Mutating a helical minibinder against a bacterial starvation-inducible DNA-binding protein

The target was a bacterial starvation-inducible DNA-binding protein, a member of the ferritin-like family.

Target sequence: MKNIINNEAKLKIVDLLNPILADEFVFYTKVRNYHWNVTGPNFFGLHATFEKIYDELAEDIDAIAERIRALDSKAPGTLKEFLKLTSLTEEVGVYPRQSEMVQNIINDFETISNEINSAAHKIQNEFNDEVTAGFLYGMIEKYQKTLWMLKSSLVKN

Its site was mostly helical. One stretch ran from the loop residues P41 and N42 through F44, G45 and A48 to the charged E51, K52, D55 and E59. A second, near the C-terminus, included W148, M149, S152 and S153. The binder was an 86-residue miniprotein with three helices.

Starting binder: DLSHLSPRERRRALRRRAYRERPAPAKERYERRGRTPDGRPVTEEQLDWLYIVLYLYLPDSDDPADREEGQRAYEELRRRVERRNQ

The predicted pose of the binder on its target:
Amino acid sequence: MKNIINNEAKLKIVDLLNPILADEFVFYTKVRNYHWNVTGPNFFGLHATFEKIYDELAEDIDAIAERIRALDSKAPGTLKEFLKLTSLTEEVGVYPRQSEMVQNIINDFETISNEINSAAHKIQNEFNDEVTAGFLYGMIEKYQKTLWMLKSSLVKN
Amino acid sequence: DLSHLSPRERRRALRRRAYRERPAPAKERYERRGRTPDGRPVTEEQLDWLYIVLYLYLPDSDDPADREEGQRAYEELRRRVERRNQ
């Protein structure tokens, strides 16, 4: 039988997951904003791509929150909580051009991936919670694939 | 068959079904006709975005042929990127 993670360890793991959840939600909101507002010659491809990305982020958000609940904590669930926890920035009233939207999404994926990677290593090595760490590593793998495609879209001629 | 799912689960399943159909109009126009919806010739950048869309959407399809097409779109995008870097 695998050791049951004690309550103090669960709280520390949740402290690592809460900022990730917040970043995911803020990022999701940014990608939805770009989906609504994108213009230009690549509209059809970008509009569809942003939609797929935020739909996947919505599933990831739900999965992270469920993992927090499985560790016996309430998940943060308000915009005020997310804004306090997030490491991402928002720019009110700013509507970037197509290539800048893509670059901003790339930058946020990289920021979140680095945060997830750091948390996964701590969760695995300090708390021996292989289930939570494996879940986080799976998210990183998915994000690296998306990153490659987005970076490929920025390399012209 | 979705009849055994909760209302929330059913909405998610229906959304995933729509994903396989989302790229179809652009695929038809860009690949077969070589034209954007306004009738202009498709650019290389627009084709790259089509392949990105196909690779993002088609792996979620229930149809193995669609999933294979998604993999082919990934391979084609990779080849196009490699040619540009030479």

All structures and binding effects described here came from computational prediction, not from experiment. Each step mutated the baseline, meaning the best design up to that point, and was compared with it.

Step 1. W49Q replaced a tryptophan in binder helix 2 that lay against target N42, G45, L46, T49, V102 and S153. The modelled interaction got much weaker, and the starting design remained the baseline. The mutant could not be placed reliably on the target. The broad indole ring probably anchored the binder between the two stretches of the site, a space that a smaller, polar glutamine would fill poorly.

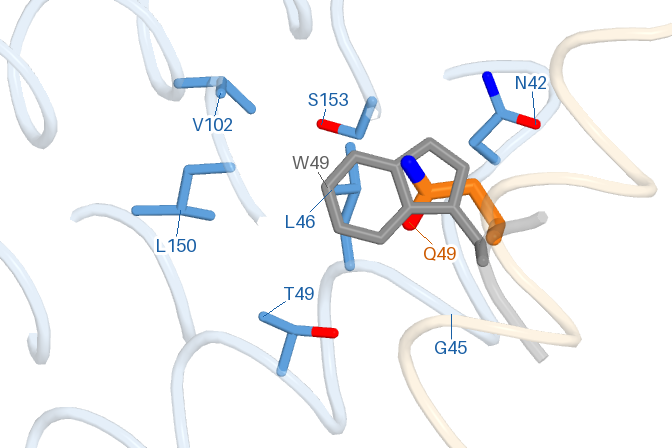
W49Q is shown with the old side chain in gray, the new one in orange, and target residues including G45, L46, T49 and V102 in blue. These views use one predicted model apiece and draw its polar contacts as dashes; the text goes by what most predictions agree on, which may be fewer bonds.

Step 2. A26V/Y55S/Y57W changed one position in helix 1 and two in helix 2. Binder A26 had no consistent target contact, Y55 rested on target M149, and Y57 lay against target A48 and K52 while hydrogen bonding to the A48 backbone. The combination was predicted to improve binding and became the baseline. V26 reached target F44, S55 still met M149, and W57 kept the backbone bond while lying along E51 and K52. Binder W49, Y74 and V81 also gained contacts with target L150, K145 and W148, respectively. Fuller nonpolar coverage may have helped, but this step alone could not apportion the credit.

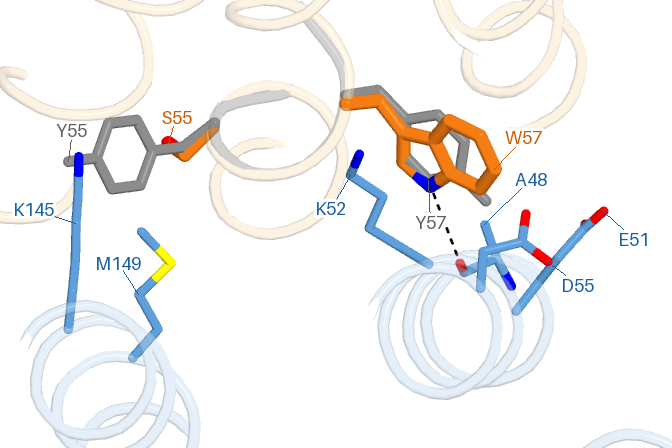
Y57W and Y55S are shown with target A48, E51, K52 and M149.

Step 3. R8E/P23Y altered helix 1, where R8 formed a salt bridge with target E66 and P23 made no lasting contact. The modelled interaction strengthened, and both mutations were carried forward. Y23 settled against target F44 and A48, and binder R15 gained a salt bridge with target D55. E8, however, sat near the like-charged target D62. The added aromatic contact plausibly outweighed that repulsion, though neither mutation was tried alone.

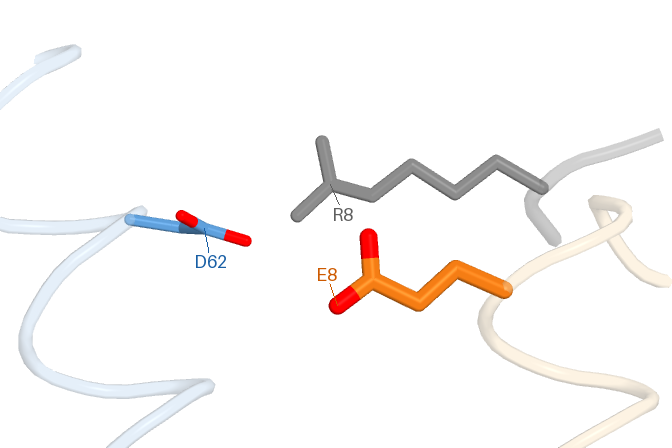
R8E is shown near target D62, with the old binder superimposed on the new pose.

Step 4. P37Y/L56D paired a loop proline, by then without a regular target contact, with a helix 2 leucine that touched target T49, K52 and M149. Predicted binding was impaired, so the baseline stood. Y37 found no stable partner, while D56 stayed against K52, with a backbone hydrogen bond, but lost T49 and M149. A carboxylate probably suited that partly nonpolar patch poorly, although the loop mutation may also have contributed.

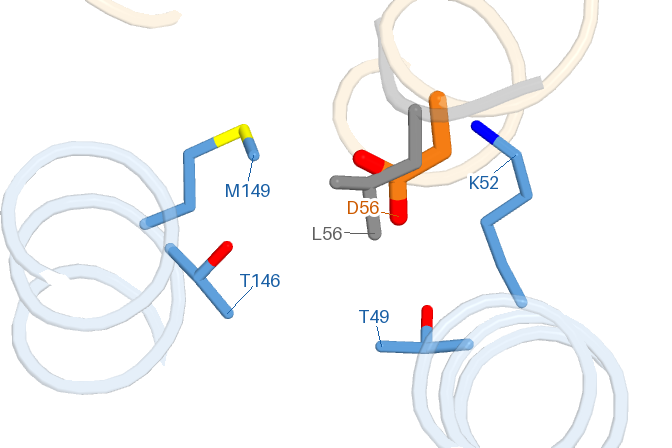
L56D is shown among target T49, K52, T146 and M149.

Step 5. W57M removed the helix 2 indole that hydrogen bonded to the backbone of target A48 and covered E51 and K52. This greatly weakened the modelled interaction and was not kept. M57 only grazed K52. Methionine is hydrophobic but has neither a flat ring nor a side-chain hydrogen bond donor, and the position appeared to need one or both.

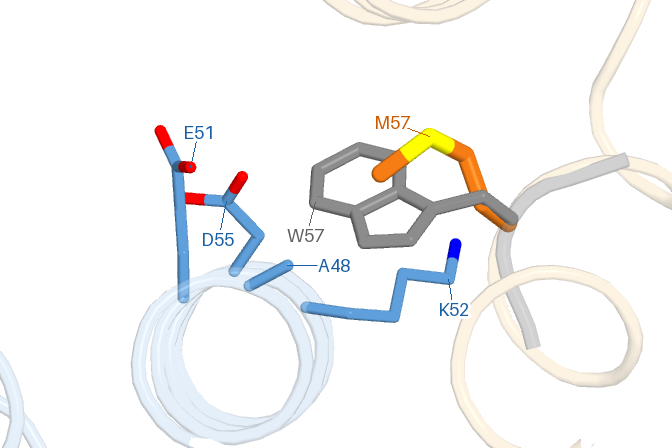
W57M is shown beside target A48, E51, K52 and D55.

Step 6. Y74W enlarged a helix 3 aromatic residue that contacted target K145, W148 and M149. Predicted binding was essentially unchanged, and the baseline kept Y74. W74 met the same residues, and binder V81 picked up target S152. Tyrosine apparently already covered what this patch had to offer.

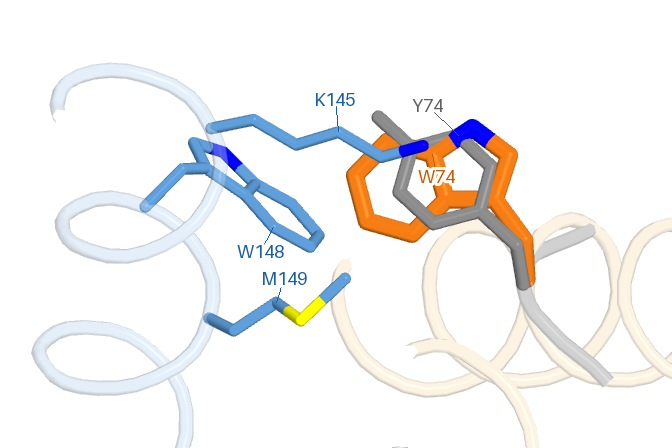
Y74W is shown against target K145, W148 and M149.

Step 7. R29L replaced a helix 1 arginine that had no persistent contact with the target. The modelled interaction got stronger, and L29 joined the baseline. The leucine had no such contact either. Elsewhere, binder Y23 gained a hydrogen bond to target E51, while the salt bridge from binder R15 to target D55 disappeared. An indirect effect on the position of helix 1 was possible, but the contacts gave no clear explanation.

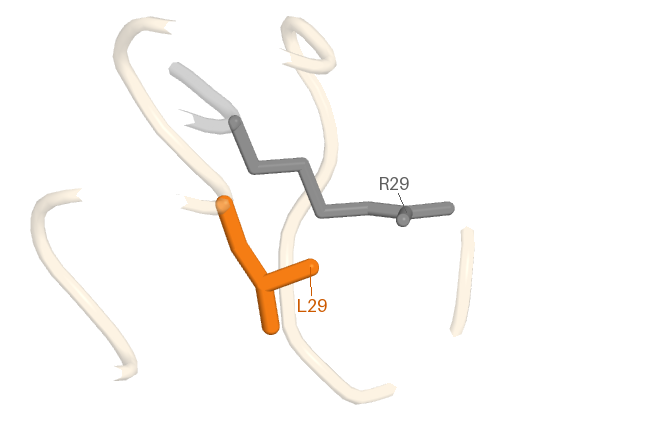
R29L is shown with no target residue close enough to be drawn.

Step 8. Q46R/V53I/S55N fell entirely in helix 2. Q46 hydrogen bonded to the backbone of target P41, V53 sat against target G45 and A48, and S55 brushed target M149. The set was predicted to impair binding severely and was discarded. No trustworthy arrangement of the complex emerged. Valine faced very small target residues, so isoleucine may have crowded a close fit, but loss of the glutamine's bond or the change at 55 could also have been responsible.

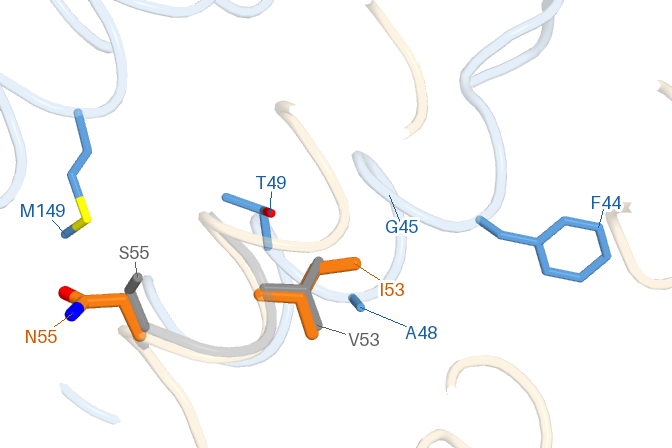
V53I and S55N are shown with target F44, G45, A48, T49 and M149.

Step 9. W57Y restored the original tyrosine in place of the tryptophan that lay along target E51 and K52 and bonded to the A48 backbone. The modelled interaction weakened, and W57 stayed. Y57 touched A48 and K52 and hydrogen bonded to both backbones, but it missed E51. Tyrosine cost less than methionine had in step 5, suggesting that a ring with a donor suited this position and that the wider indole suited it best. The reversal also supported Y57W as a contributor in step 2.

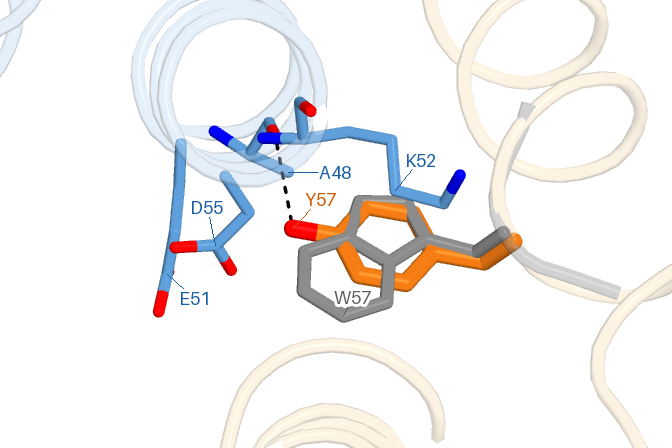
W57Y is shown beside target A48, E51, K52 and D55.

Step 10. A18I added bulk at a helix 1 position that only skimmed target E51. Predicted binding improved, making this the new baseline. I18 had similarly marginal contact with E51, although binder R15 regained its salt bridge with target D55. The larger side chain may have adjusted how the helix sat, but its own contact did not account for the gain.

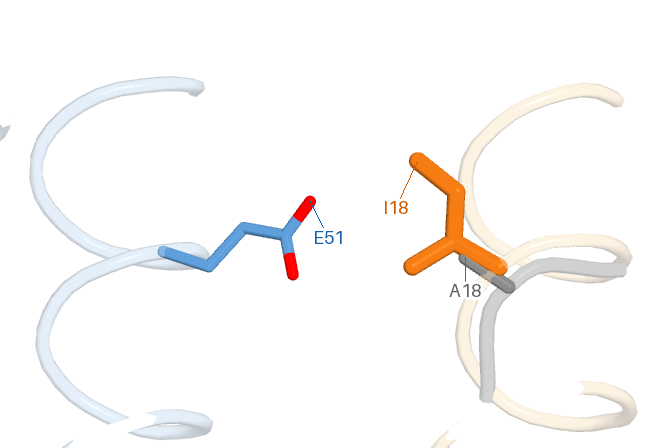
A18I is shown near target E51.

Step 11. Y23H shortened the helix 1 aromatic side chain that rested on target F44 and A48 and hydrogen bonded to E51. The mutation was predicted to impair binding and was dropped. H23 retained F44 and A48 but lost the bond, and binder L50 lost contact with F44. Tyrosine's longer reach and less polar ring probably let it serve both the nonpolar patch and the carboxylate beside it.

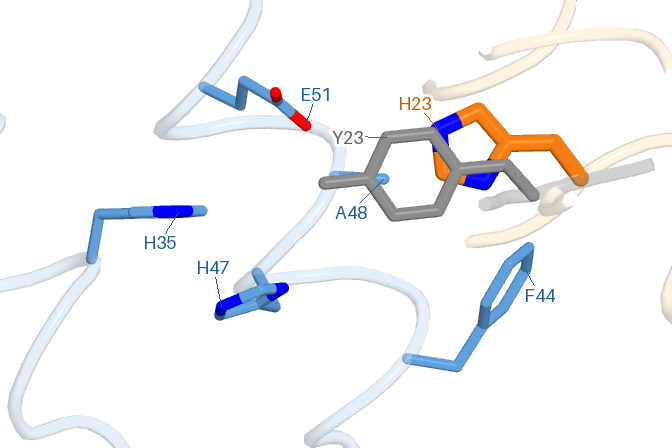
Y23H is shown among target H35, F44, H47, A48 and E51.

Step 12. S55R/L77K/R78K involved helices 2 and 3. S55 lightly touched target M149, L77 contacted target W148 and M149, and R78 lay against W148. The modelled interaction became far weaker, leaving the baseline in place. The prediction gave no dependable binding pose. New positive charges at 55 and 77 would face a largely nonpolar patch with target K145 nearby, a likely mismatch, though no single mutation could be blamed.

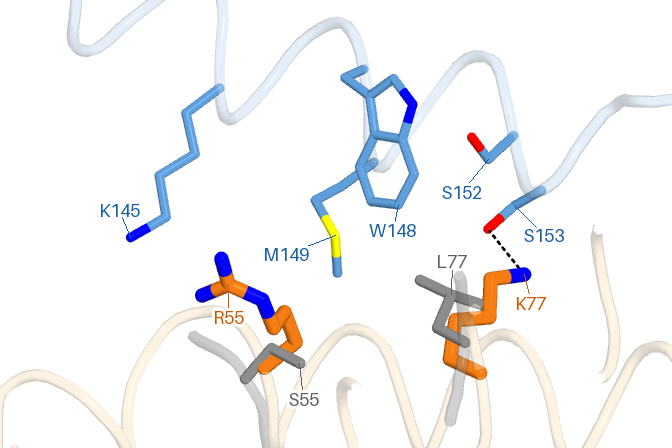
L77K and S55R are shown with target K145, W148, M149, S152 and S153.

Step 13. Y30I/I52T/R84K changed a residue in each helix. Binder Y30, I52 and R84 touched target F44, M149 and N157, respectively. Binding was predicted to weaken, and none of the mutations was retained. I30 still met F44, T52 exchanged M149 for a hydrogen bond to target S153, and K84 made only faint contact with S152. Binder W49 gained a hydrogen bond to the S153 backbone but lost target G45 and T49. The new polar contacts may not have compensated for a less well seated anchor.

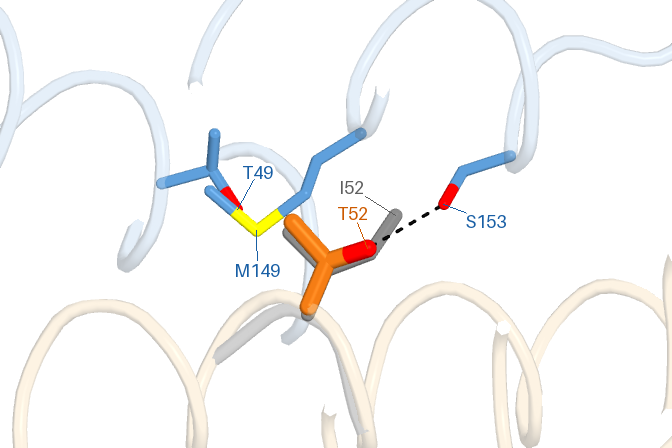
I52T is shown with target T49, M149 and S153.

Step 14. V81Y put a ring in place of a helix 3 valine that contacted target W148 and S152. The modelled interaction stayed about the same, so V81 remained. Y81 kept both partners and reached target V155, while binder E8 came near the like-charged target E59. This edge of the site seemed to tolerate extra bulk without rewarding it.

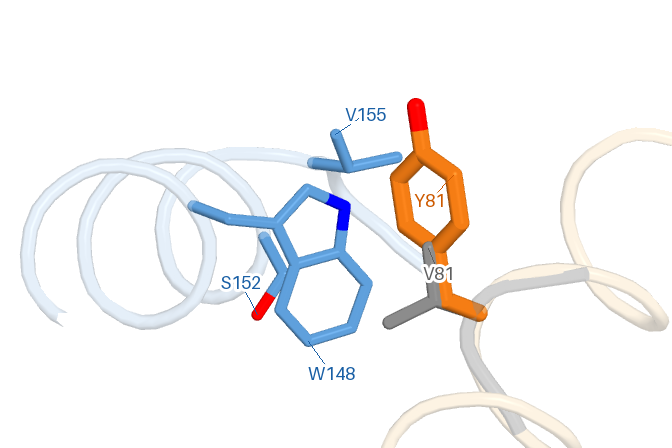
V81Y is shown beside target W148, S152 and V155.

Step 15. E45L/Q46L/L77F changed helices 2 and 3. E45 hydrogen bonded to target N42, Q46 bonded to the backbone of target P41, and L77 lay against target W148 and M149. Predicted binding fell sharply, and the baseline was unchanged. Both new leucines touched N42 without hydrogen bonding, F77 extended to S152, and binder R11 lost its salt bridge with target E59. Leaving the loop's polar groups without partners was a plausible cause, although the bulk of F77 could not be excluded.

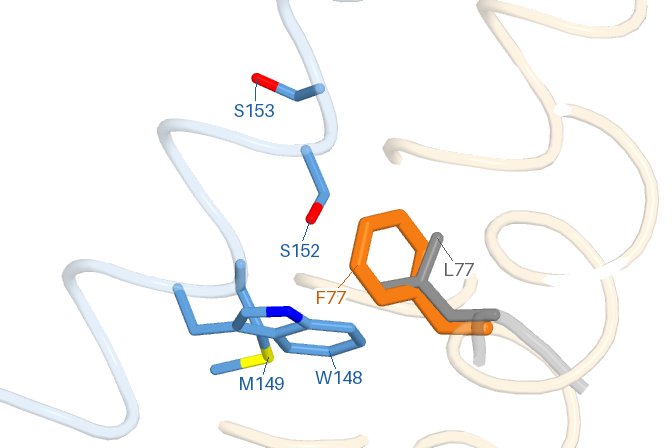
L77F is shown with target W148, M149, S152 and S153.

The best design overall came from step 10 and carried R8E/A18I/P23Y/A26V/R29L/Y55S/Y57W. Its interface was modelled with confidence, and its predicted binding was far stronger than that of the starting design.

Final binder: DLSHLSPEERRRALRRRIYRERYAPVKELYERRGRTPDGRPVTEEQLDWLYIVLSLWLPDSDDPADREEGQRAYEELRRRVERRNQ

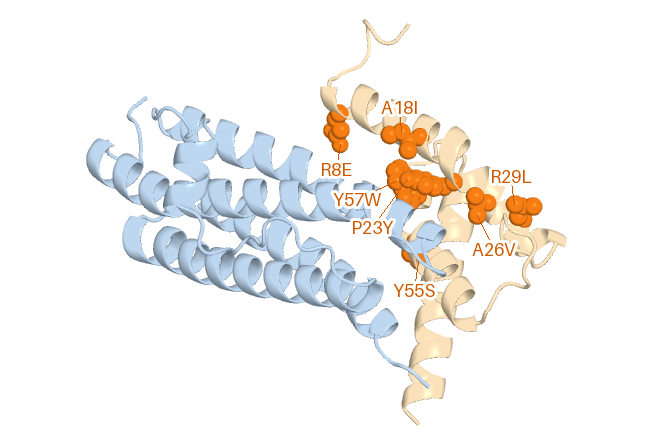
The final complex is shown with the target in pale blue, the binder in pale orange, and side chains that differ from the start as orange spheres.

For this target, the predictions favored an interface built on three binder aromatics, each supported by a single substitution. W49 filled the space around target G45, L46, T49 and L150. W57 covered E51 and K52 while bonding to the A48 backbone, and Y23 linked F44 and A48 with E51. Smaller replacements impaired predicted binding at each position.

The evidence for the surrounding positions came from combined mutations and was less certain. It favored compact nonpolar side chains at binder 52, 53, 56 and 77, and hydrogen bonding groups at 45 and 46 facing the target's P41 and N42 loop. The final model also paired binder R11, R15 and R22 with the acidic target residues E59, D55 and E51, and binder D60 with target K52. I18 and L29 were favored for unclear reasons, while larger side chains at 74 and 81 brought no predicted gain. The predictions argued for avoiding smaller residues at the aromatic anchors and, more tentatively, new charges facing target M149 or the loss of hydrogen bonds to the loop.